Target, the phosphocarrier protein HPr from Bacillota: MVQKTVIIKAEAGIHARPASLLVQKATSFPCDLTLQKGEKSVNLKSIMGVMSLGIRQGDEVRVTANGNGEEEALETIIKMIEEMR

Starting nanobody (VHH): QVQLVESGGGLVQAGGSLRLSCAASGRTFGIAAVGWYRQAPGKQRELVAVIISSGSTFYGDFVKGRFTISRGNAKNTVYLQMNSLSVEDTAVYYCAAVVYGGPGRRSGPGNPADYWGQGTQVTVSS

Structure prediction before any mutation:
Amino acid sequence: MVQKTVIIKAEAGIHARPASLLVQKATSFPCDLTLQKGEKSVNLKSIMGVMSLGIRQGDEVRVTANGNGEEEALETIIKMIEEMR
Amino acid sequence: QVQLVESGGGLVQAGGSLRLSCAASGRTFGIAAVGWYRQAPGKQRELVAVIISSGSTFYGDFVKGRFTISRGNAKNTVYLQMNSLSVEDTAVYYCAAVVYGGPGRRSGPGNPADYWGQGTQVTVSS
Repeated sequence: MVQKTVIIKAEAGIHARPASLLVQKATSFPCDLTLQKGEKSVNLKSIMGVMSLGIRQGDEVRVTANGNGEEEALETIIKMIEEMR
Repeated sequence: QVQLVESGGGLVQAGGSLRLSCAASGRTFGIAAVGWYRQAPGKQRELVAVIISSGSTFYGDFVKGRFTISRGNAKNTVYLQMNSLSVEDTAVYYCAAVVYGGPGRRSGPGNPADYWGQGTQVTVSS
């Protein structure tokens, strides 16, 4: 299991379009992926889950990857989030 | 621990309207989002609409303003108002819910929700 936190830089946060792209990439990995904001965590492979967190610019979020390919999955997902503007 | 029961499906002529209802029961305090998916014969299941705990709503591209998701006064019922229906809206409509994660929650690829209703048939005739 690996995890990392990141601050959301995107002005519009993680809204429907970037959430869809993130979930699509997350689904390509065989490991479990979790997205957390504060005390709330959801399945990163669920568009309904990701949208439910209401992530805005400046929010701190944590990504957790557990299982086969967890390090590659975490690195890829974190890079996608960091590159959102 | 959450049960979802859909109602309001049926036969309607093209151009008509239907309102679907989804009643949630059980341990509902942890529900993060409720939504509707639909599946037509031979097609993949697709997202119709989502309402999250804050009240914000999201719609699939095909909805094009024709459908409205809303929450009932009691908060345990979610509605889908469907207007301007066409034959292409014919499908089984499923209520779905996502809960905030707990220890040991497992999810697989392709399962977008934690709980599903039994589905309600909507048939639009020309």

The site centred on a helix of HPr carrying Met48, Met51 and Ser52. In the starting design, binder Ala33, Tyr37, Val50 and Val98 surrounded target Met48, while binder Ile52 lay against target Ser52 and binder Phe58 against target Ala16 and Met51. CDR3 reached along an HPr strand containing Lys40, Ser41 and Asn43, and to Ser46 in the following loop. Numbering runs sequentially along each chain rather than by an antibody scheme, and all mutations are in the binder. The structures and binding outcomes are predictions, with no affinity measurements behind them.

The first mutant combined p.Ala33Lys with p.Gly101Ser and ranked far worse than the start. Ala33 in CDR1 had rested against target Met48, and Gly101 in CDR3 had paired backbones with target Ser41. The mutant could not be placed reliably on HPr. A long, charged lysine probably suited the nonpolar surroundings of the methionine poorly.

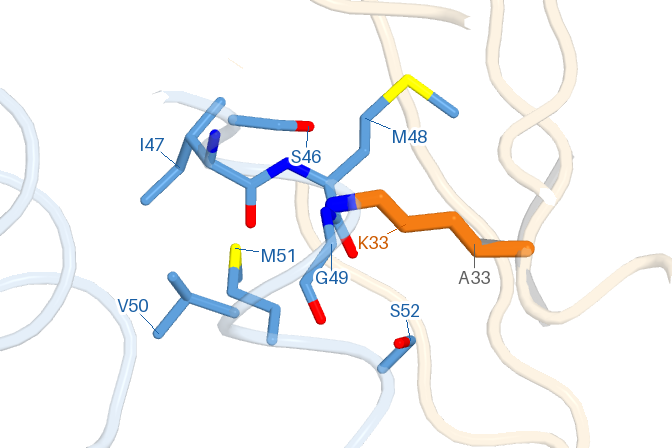
The p.Ala33Lys mutation overlaid on the earlier pose near target Met48 and Ser52, with the old side chain gray, the new one orange and target residues blue. These views use one predicted model apiece and draw its polar contacts as dashes; a bond that most other predictions lack is treated as absent in the text.

Predicted affinity decreased sharply with p.Ala33His, p.Val50Trp and p.Ala96Phe. Binder Ala33 and Val50 had flanked target Met48, with Ala96 just reaching it. No dependable pose emerged, which suggested that the added rings together left too little room for the methionine.

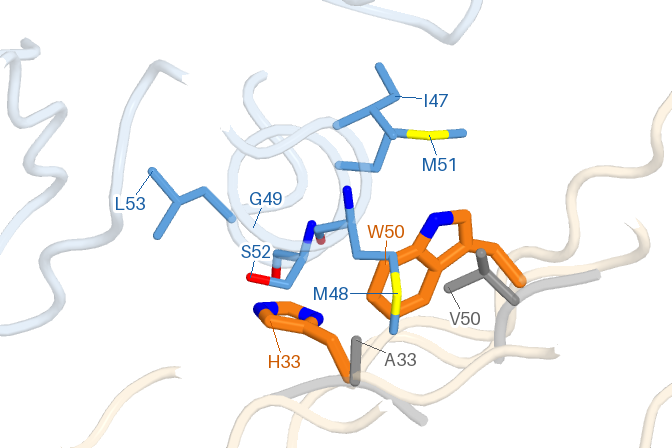
The p.Val50Trp and p.Ala33His mutations overlaid on the earlier pose near target Met48, Met51 and Ser52.

A mutant carrying p.Ala33Val and p.Gly110Gln ranked worse. Binder Ala33 had contacted target Met48, whereas Gly110 in CDR3 had no regular partner. The new binding mode was uncertain. Even valine may have been too large at position 33, although the glutamine could also have contributed.

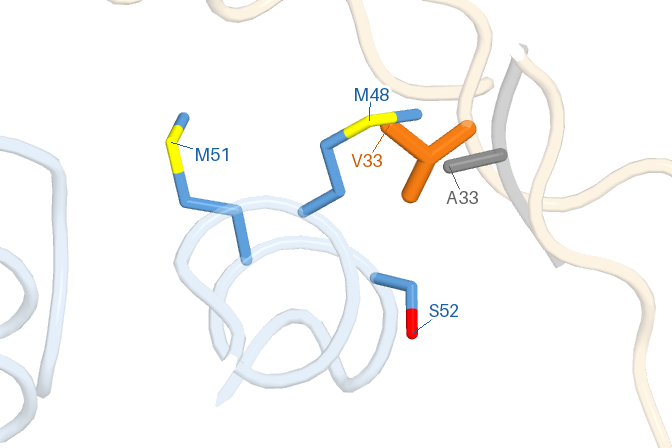
The p.Ala33Val mutation beside target Met48, Met51 and Ser52.

Together, p.Ala96Tyr and p.Tyr100Asn were predicted to diminish binding greatly. In CDR3, Ala96 had grazed target Met48 and Tyr100 had lain against target Lys40. With no trustworthy pose to inspect, crowding near the methionine and loss of the ring along the lysine were both plausible causes.

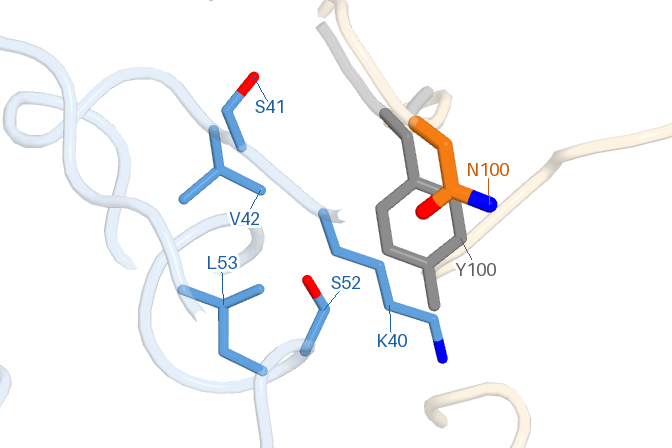
The p.Tyr100Asn mutation overlaid on the earlier pose near target Lys40, Ser41 and Val42.

With p.Gly35Leu and p.Val98Trp, the nanobody was predicted to bind far worse. Binder Gly35 had sat at the edge of target Met48 and binder Val98 directly against it. Both replacements added bulk, probably in space the methionine needed, and the complex had no well-defined arrangement.

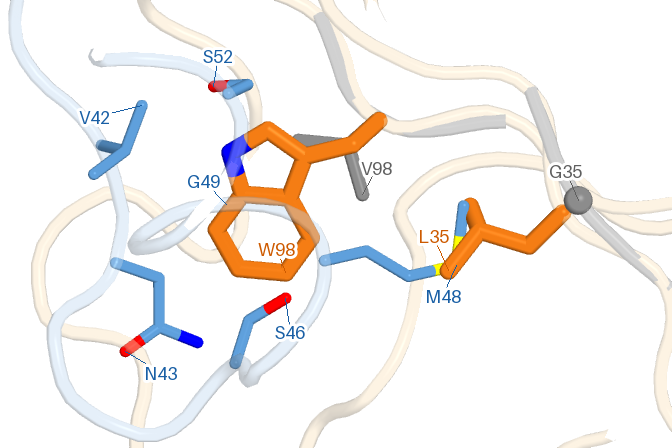
The p.Val98Trp and p.Gly35Leu mutations overlaid on the earlier pose near target Ser46, Met48 and Gly49.

The pair p.Ser107Asp and p.Asn111Arg left predicted affinity about unchanged. Binder Ser107 had leaned on and hydrogen-bonded to target Asn43, but the aspartate kept no consistent contact. Binder Arg111 brushed target Asn43, as the asparagine had, and also target Ser46. Binder Ala96 settled against target Met48, so the lost bond was either dispensable or offset. The start remained the working design.

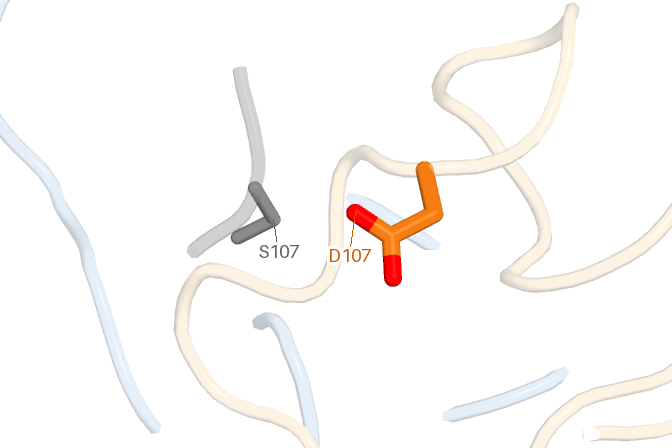
The p.Ser107Asp mutation, with the old binder overlaid on the new pose and no target residue near enough to draw.

The mutant with p.Ala97Pro and p.Pro109Glu ranked far worse. These CDR3 positions had made only glancing contacts, with target Met48 and Lys45 respectively, which did not explain why the pose became unreliable. Proline restricts the backbone, so adding one and removing another may have reshaped the loop.

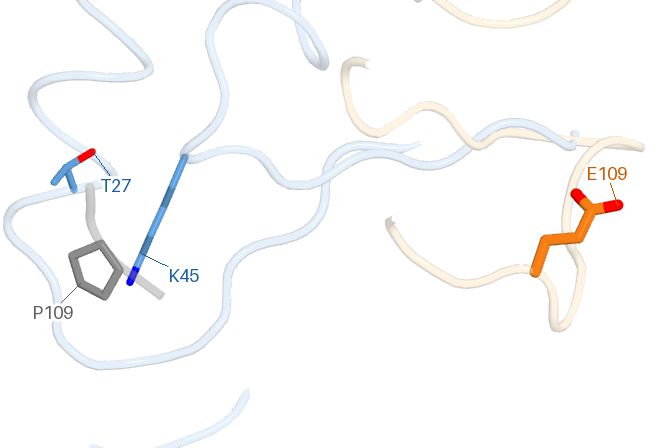
The p.Pro109Glu mutation overlaid on the earlier pose near target Thr27 and Lys45.

Predicted affinity increased with p.Gly102Ser and p.Arg106Ser, and this mutant became the working design. Neither CDR3 position had engaged HPr consistently before. In a shifted pose, binder Ser102 skimmed target Ser41, Val42 and Asn43, and binder Ser106 skimmed target Asp32 and Lys45, while binder Ser107 stopped resting on target Asn43. Such light contacts suggested that the benefit came from how the whole loop sat.

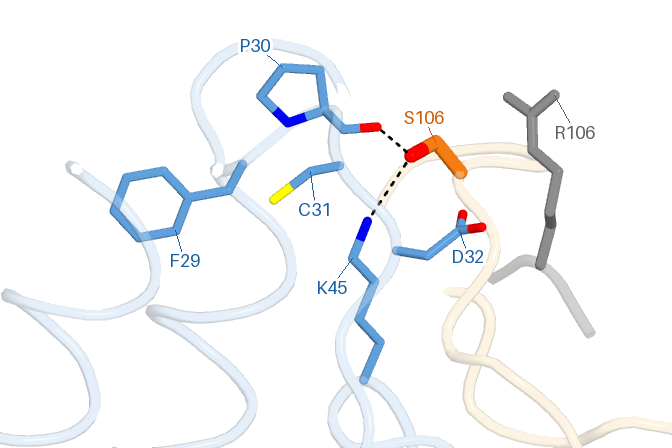
The p.Arg106Ser mutation near target Asp32 and Lys45, with the old binder overlaid on the new pose.

Adding p.Ser102Tyr and p.Gly104Arg was predicted to diminish binding. Of the serine's light contacts, binder Tyr102 retained only target Ser41. Binder Gly104 had formed a main-chain hydrogen bond with target Leu33, whereas the arginine had no lasting partner. Glycine's small size and flexibility may have allowed that close approach to the strand.

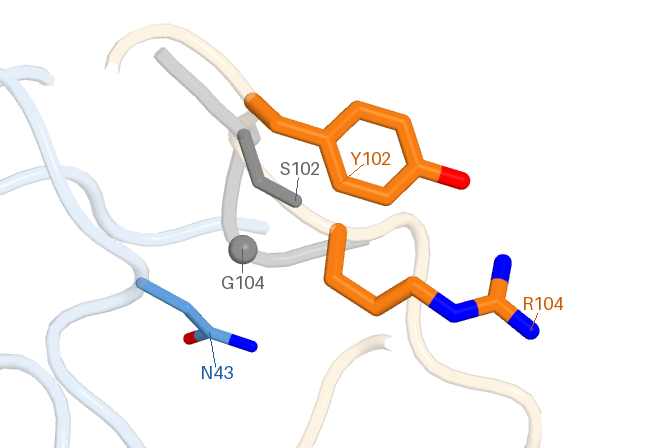
The p.Gly104Arg and p.Ser102Tyr mutations near target Asn43, with the old binder overlaid on the new pose.

The combination of p.Val98His, p.Ser102Glu and p.Pro103Asn ranked worse. Binder His98 kept the valine's contacts with target Met48 and Gly49, but positions 102 and 103 lost their faint hold on the HPr strands. The pose moved, bringing binder Ile52 onto target Met51 and binder Phe58 onto target Ala16 and Ser20. These CDR2 gains apparently did not compensate for the changes in CDR3.

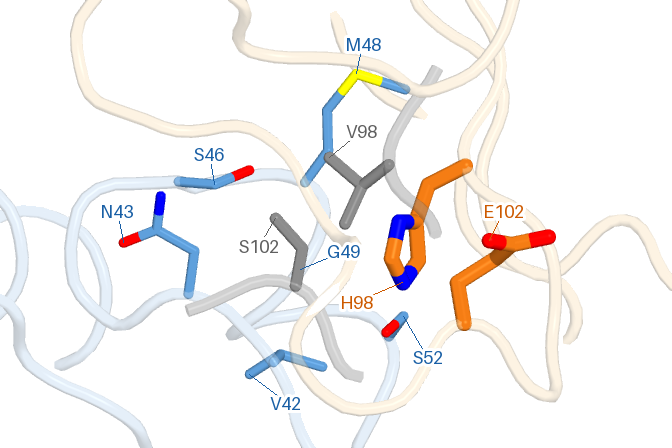
The p.Val98His and p.Ser102Glu mutations with target Val42, Asn43, Met48 and Gly49.

A mutant bearing p.Val34Ser and p.Phe58Glu was predicted to bind worse. Binder position 34 stayed at the fringe of target Met48, and Glu58 kept the phenylalanine's contact with target Met51 while adding target Ala16. A carboxylate is a poor partner for these nonpolar side chains, which may explain the result, though the serine could also have loosened the nanobody's core.

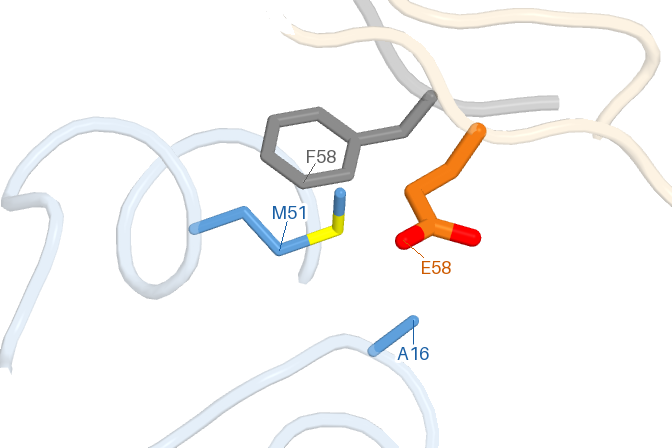
The p.Phe58Glu mutation beside target Ala16 and Met51.

Predicted affinity decreased with p.Ile52Tyr, p.Gly110Ser and p.Asn111Tyr. Binder Tyr52 kept the contact with target Ser52 and extended to target Met51. Binder position 110 still grazed target Thr27, Tyr111 newly grazed target Lys45, and Phe58 gained target Ala16. The contacts therefore did not account for the decline.

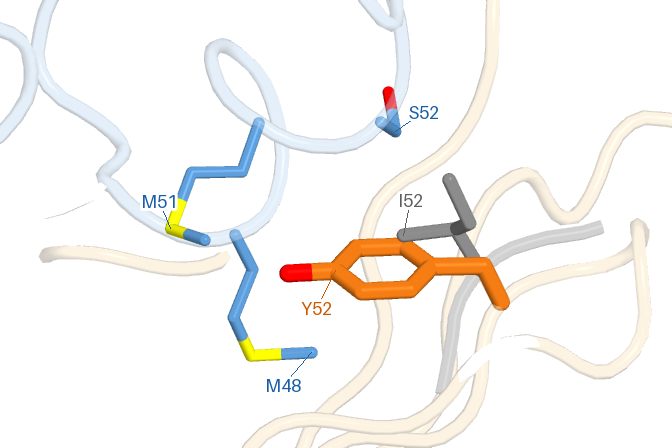
The p.Ile52Tyr mutation beside target Met48, Met51 and Ser52.

The mutant with p.Ile52Thr and p.Ala96Gly ranked about level with the working design and was not carried forward. Threonine lay against target Ser52 as isoleucine had, and binder position 96 remained marginal to target Met48. Both positions seemed to tolerate a smaller residue.

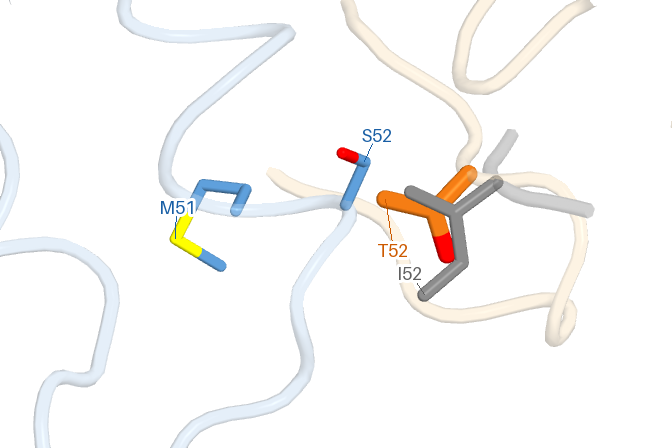
The p.Ile52Thr mutation beside target Met51 and Ser52.

Pairing p.Gly35Leu with p.Ile52Tyr caused a large decrease in predicted affinity. The glycine had bordered target Met48 and the isoleucine had met target Ser52, but the mutant found no reliable placement. Both mutants containing Leu35 behaved this way, which supported the inference that this position must leave room for the methionine.

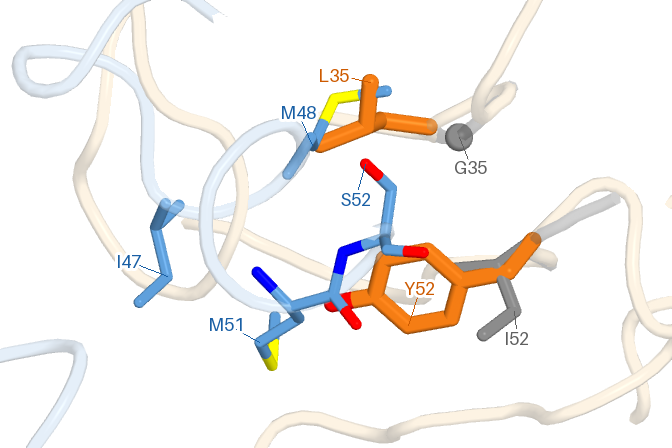
The p.Ile52Tyr and p.Gly35Leu mutations overlaid on the earlier pose near target Ile47, Met48, Met51 and Ser52.

With p.Ala32Tyr and p.Val50Trp, the design ranked far worse. Binder Ala32 had lightly touched target Ser52, and binder Val50 had helped enclose target Met48. As with the earlier Trp50 mutant, the pose was unresolved. An overfilled pocket was a likely cause, although the tryptophan was never tested alone.

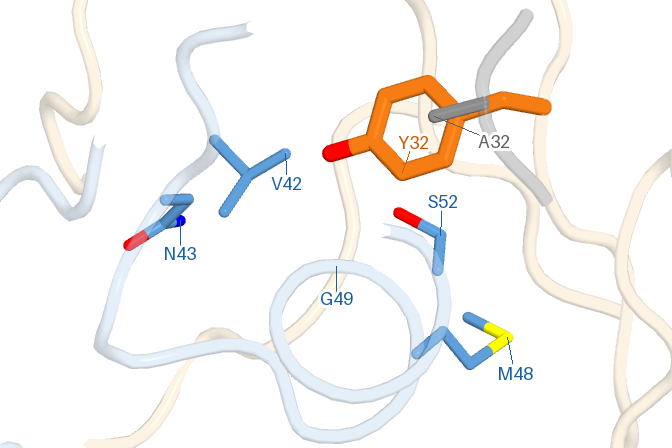
The p.Ala32Tyr mutation with target Val42, Met48 and Ser52.

The set p.Ala32Thr, p.Gly108Asn and p.Ala113Val was predicted to boost binding, and all three entered the working design. Where alanine had only skimmed target Ser52, binder Thr32 pressed against it and formed a hydrogen bond, a natural match between small hydroxyl-bearing residues. Binder Asn108 newly approached target Asn43, and Val113 stayed near target Met48 but left target Ser46. The pose shifted, so that framework Leu47 met target Ile47, and the backbones of binder Ser102 and Gly104 bonded to target Ser41 and Gln36 respectively. Binder Val98 lost target Gly49. No single mutation could be credited.

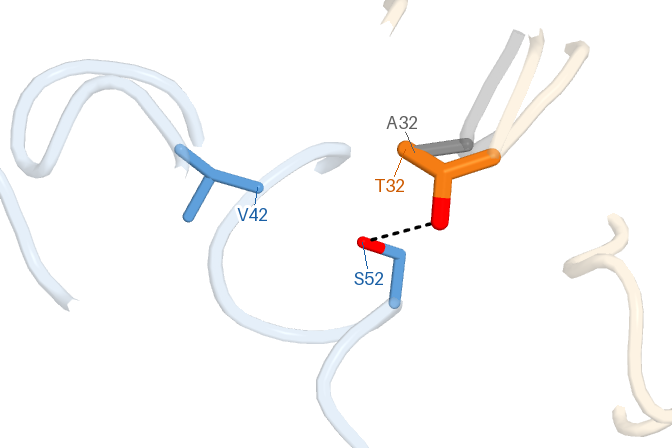
The p.Ala32Thr mutation beside target Val42 and Ser52.

A mutant adding p.Val98Leu and p.Pro109Glu was predicted to bind far worse. Binder Leu98 still met target Met48, but Glu109 lost the proline's contact with target Asp32. Binder Thr32 and Ile52 both let go of target Ser52, while binder Phe58 picked up target Ala16, Ser20 and Ile47. Both Glu109 mutants ranked far lower, consistent with the proline shaping CDR3. Here, repulsion from the aspartate or the leucine's extra length may have added to the cost.

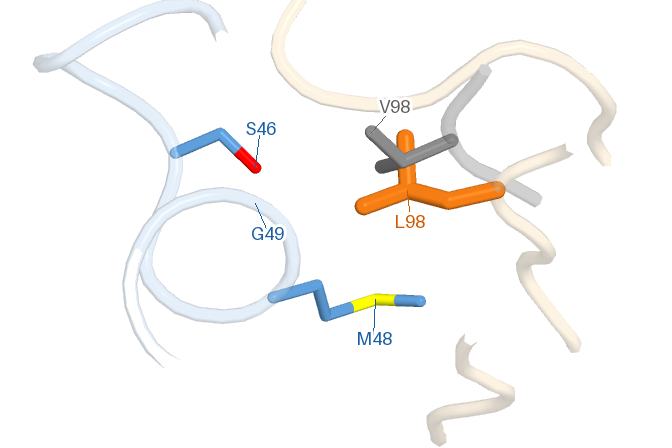
The p.Val98Leu mutation beside target Ser46, Met48 and Gly49.

Predicted affinity increased greatly with p.Ile52Thr and p.Gly101Ser, and both were kept. Binder Thr52 preserved the contact with target Ser52. Binder Ser101 retained the main-chain pairing with target Ser41 and added a bond from its hydroxyl to that residue's backbone. Nearby, binder Pro103 settled on target Ser41, and the Gly104 backbone exchanged target Gln36 for target Thr34 and Asn66. Binder Ser102 lost its bond to target Ser41, and binder Pro112 its packing against target Ser46. Since Thr52 had appeared in a neutral mutant, Ser101 was the likelier contributor, though neither was isolated. Its presence here also pointed to Lys33 as the liability in the first mutant.

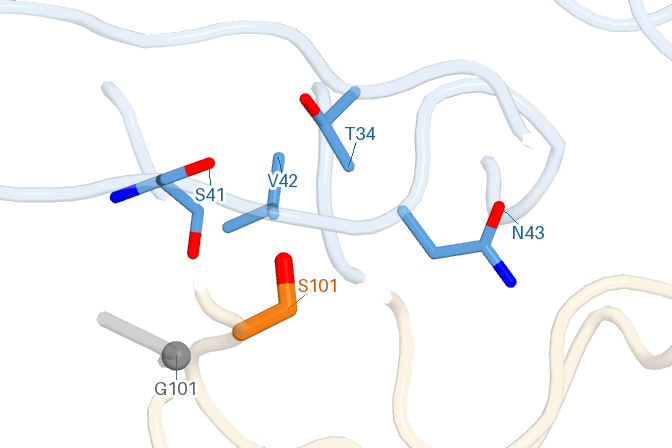
The p.Gly101Ser mutation beside target Thr34, Ser41, Val42 and Asn43.

This mutant was the best overall and ranked far better than the start. It carried p.Ala32Thr, p.Ile52Thr, p.Gly101Ser, p.Gly102Ser, p.Arg106Ser, p.Gly108Asn and p.Ala113Val, and its interface was predicted with confidence.

Final nanobody: QVQLVESGGGLVQAGGSLRLSCAASGRTFGITAVGWYRQAPGKQRELVAVITSSGSTFYGDFVKGRFTISRGNAKNTVYLQMNSLSVEDTAVYYCAAVVYSSPGRSSNPGNPVDYWGQGTQVTVSS

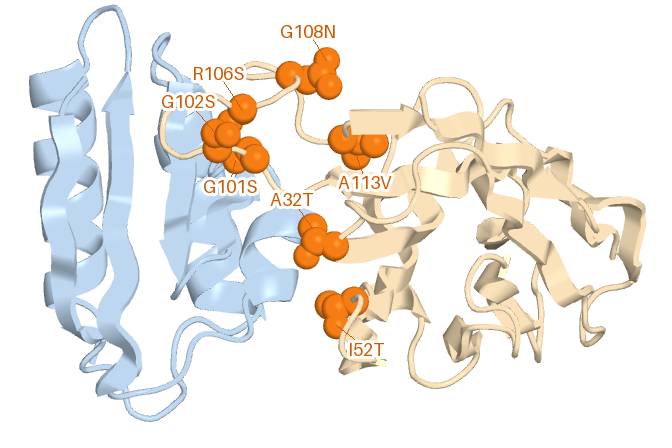
The whole final complex, with HPr pale blue, the nanobody pale orange and side chains that differ from the start as orange spheres.

On the HPr helix, the predictions favored a roomy, nonpolar pocket for target Met48, lined by binder Ala33, Tyr37, Val50, Ala96 and Val98, with Gly35 leaving space. Beside it they favored the aromatic binder Phe58 against target Met51, and small polar threonines at binder positions 32 and 52 against target Ser52.

Along the HPr strands, they favored a CDR3 of mostly compact residues that bonded largely through its backbone. Binder Ser101 held target Ser41, Gly104 held target Thr34 and Asn66, Arg105 and Ser106 held target Asp32, and Asn108 and Asn111 held target Asn43. Binder Tyr100, Pro103 and Pro109 rested on target Lys40, Ser41 and Asp32 respectively, and the Pro112 backbone bonded to target Ser46 in the adjoining loop.

The predictions disfavored mutants with larger residues at binder positions 33, 35, 50, 96 or 98, tyrosine at 52, glutamate at 58 or 109, or long side chains at 102 and 104. Because mutations always came in groups, these preferences are inferences, best supported where they recurred, above all in leaving room for target Met48.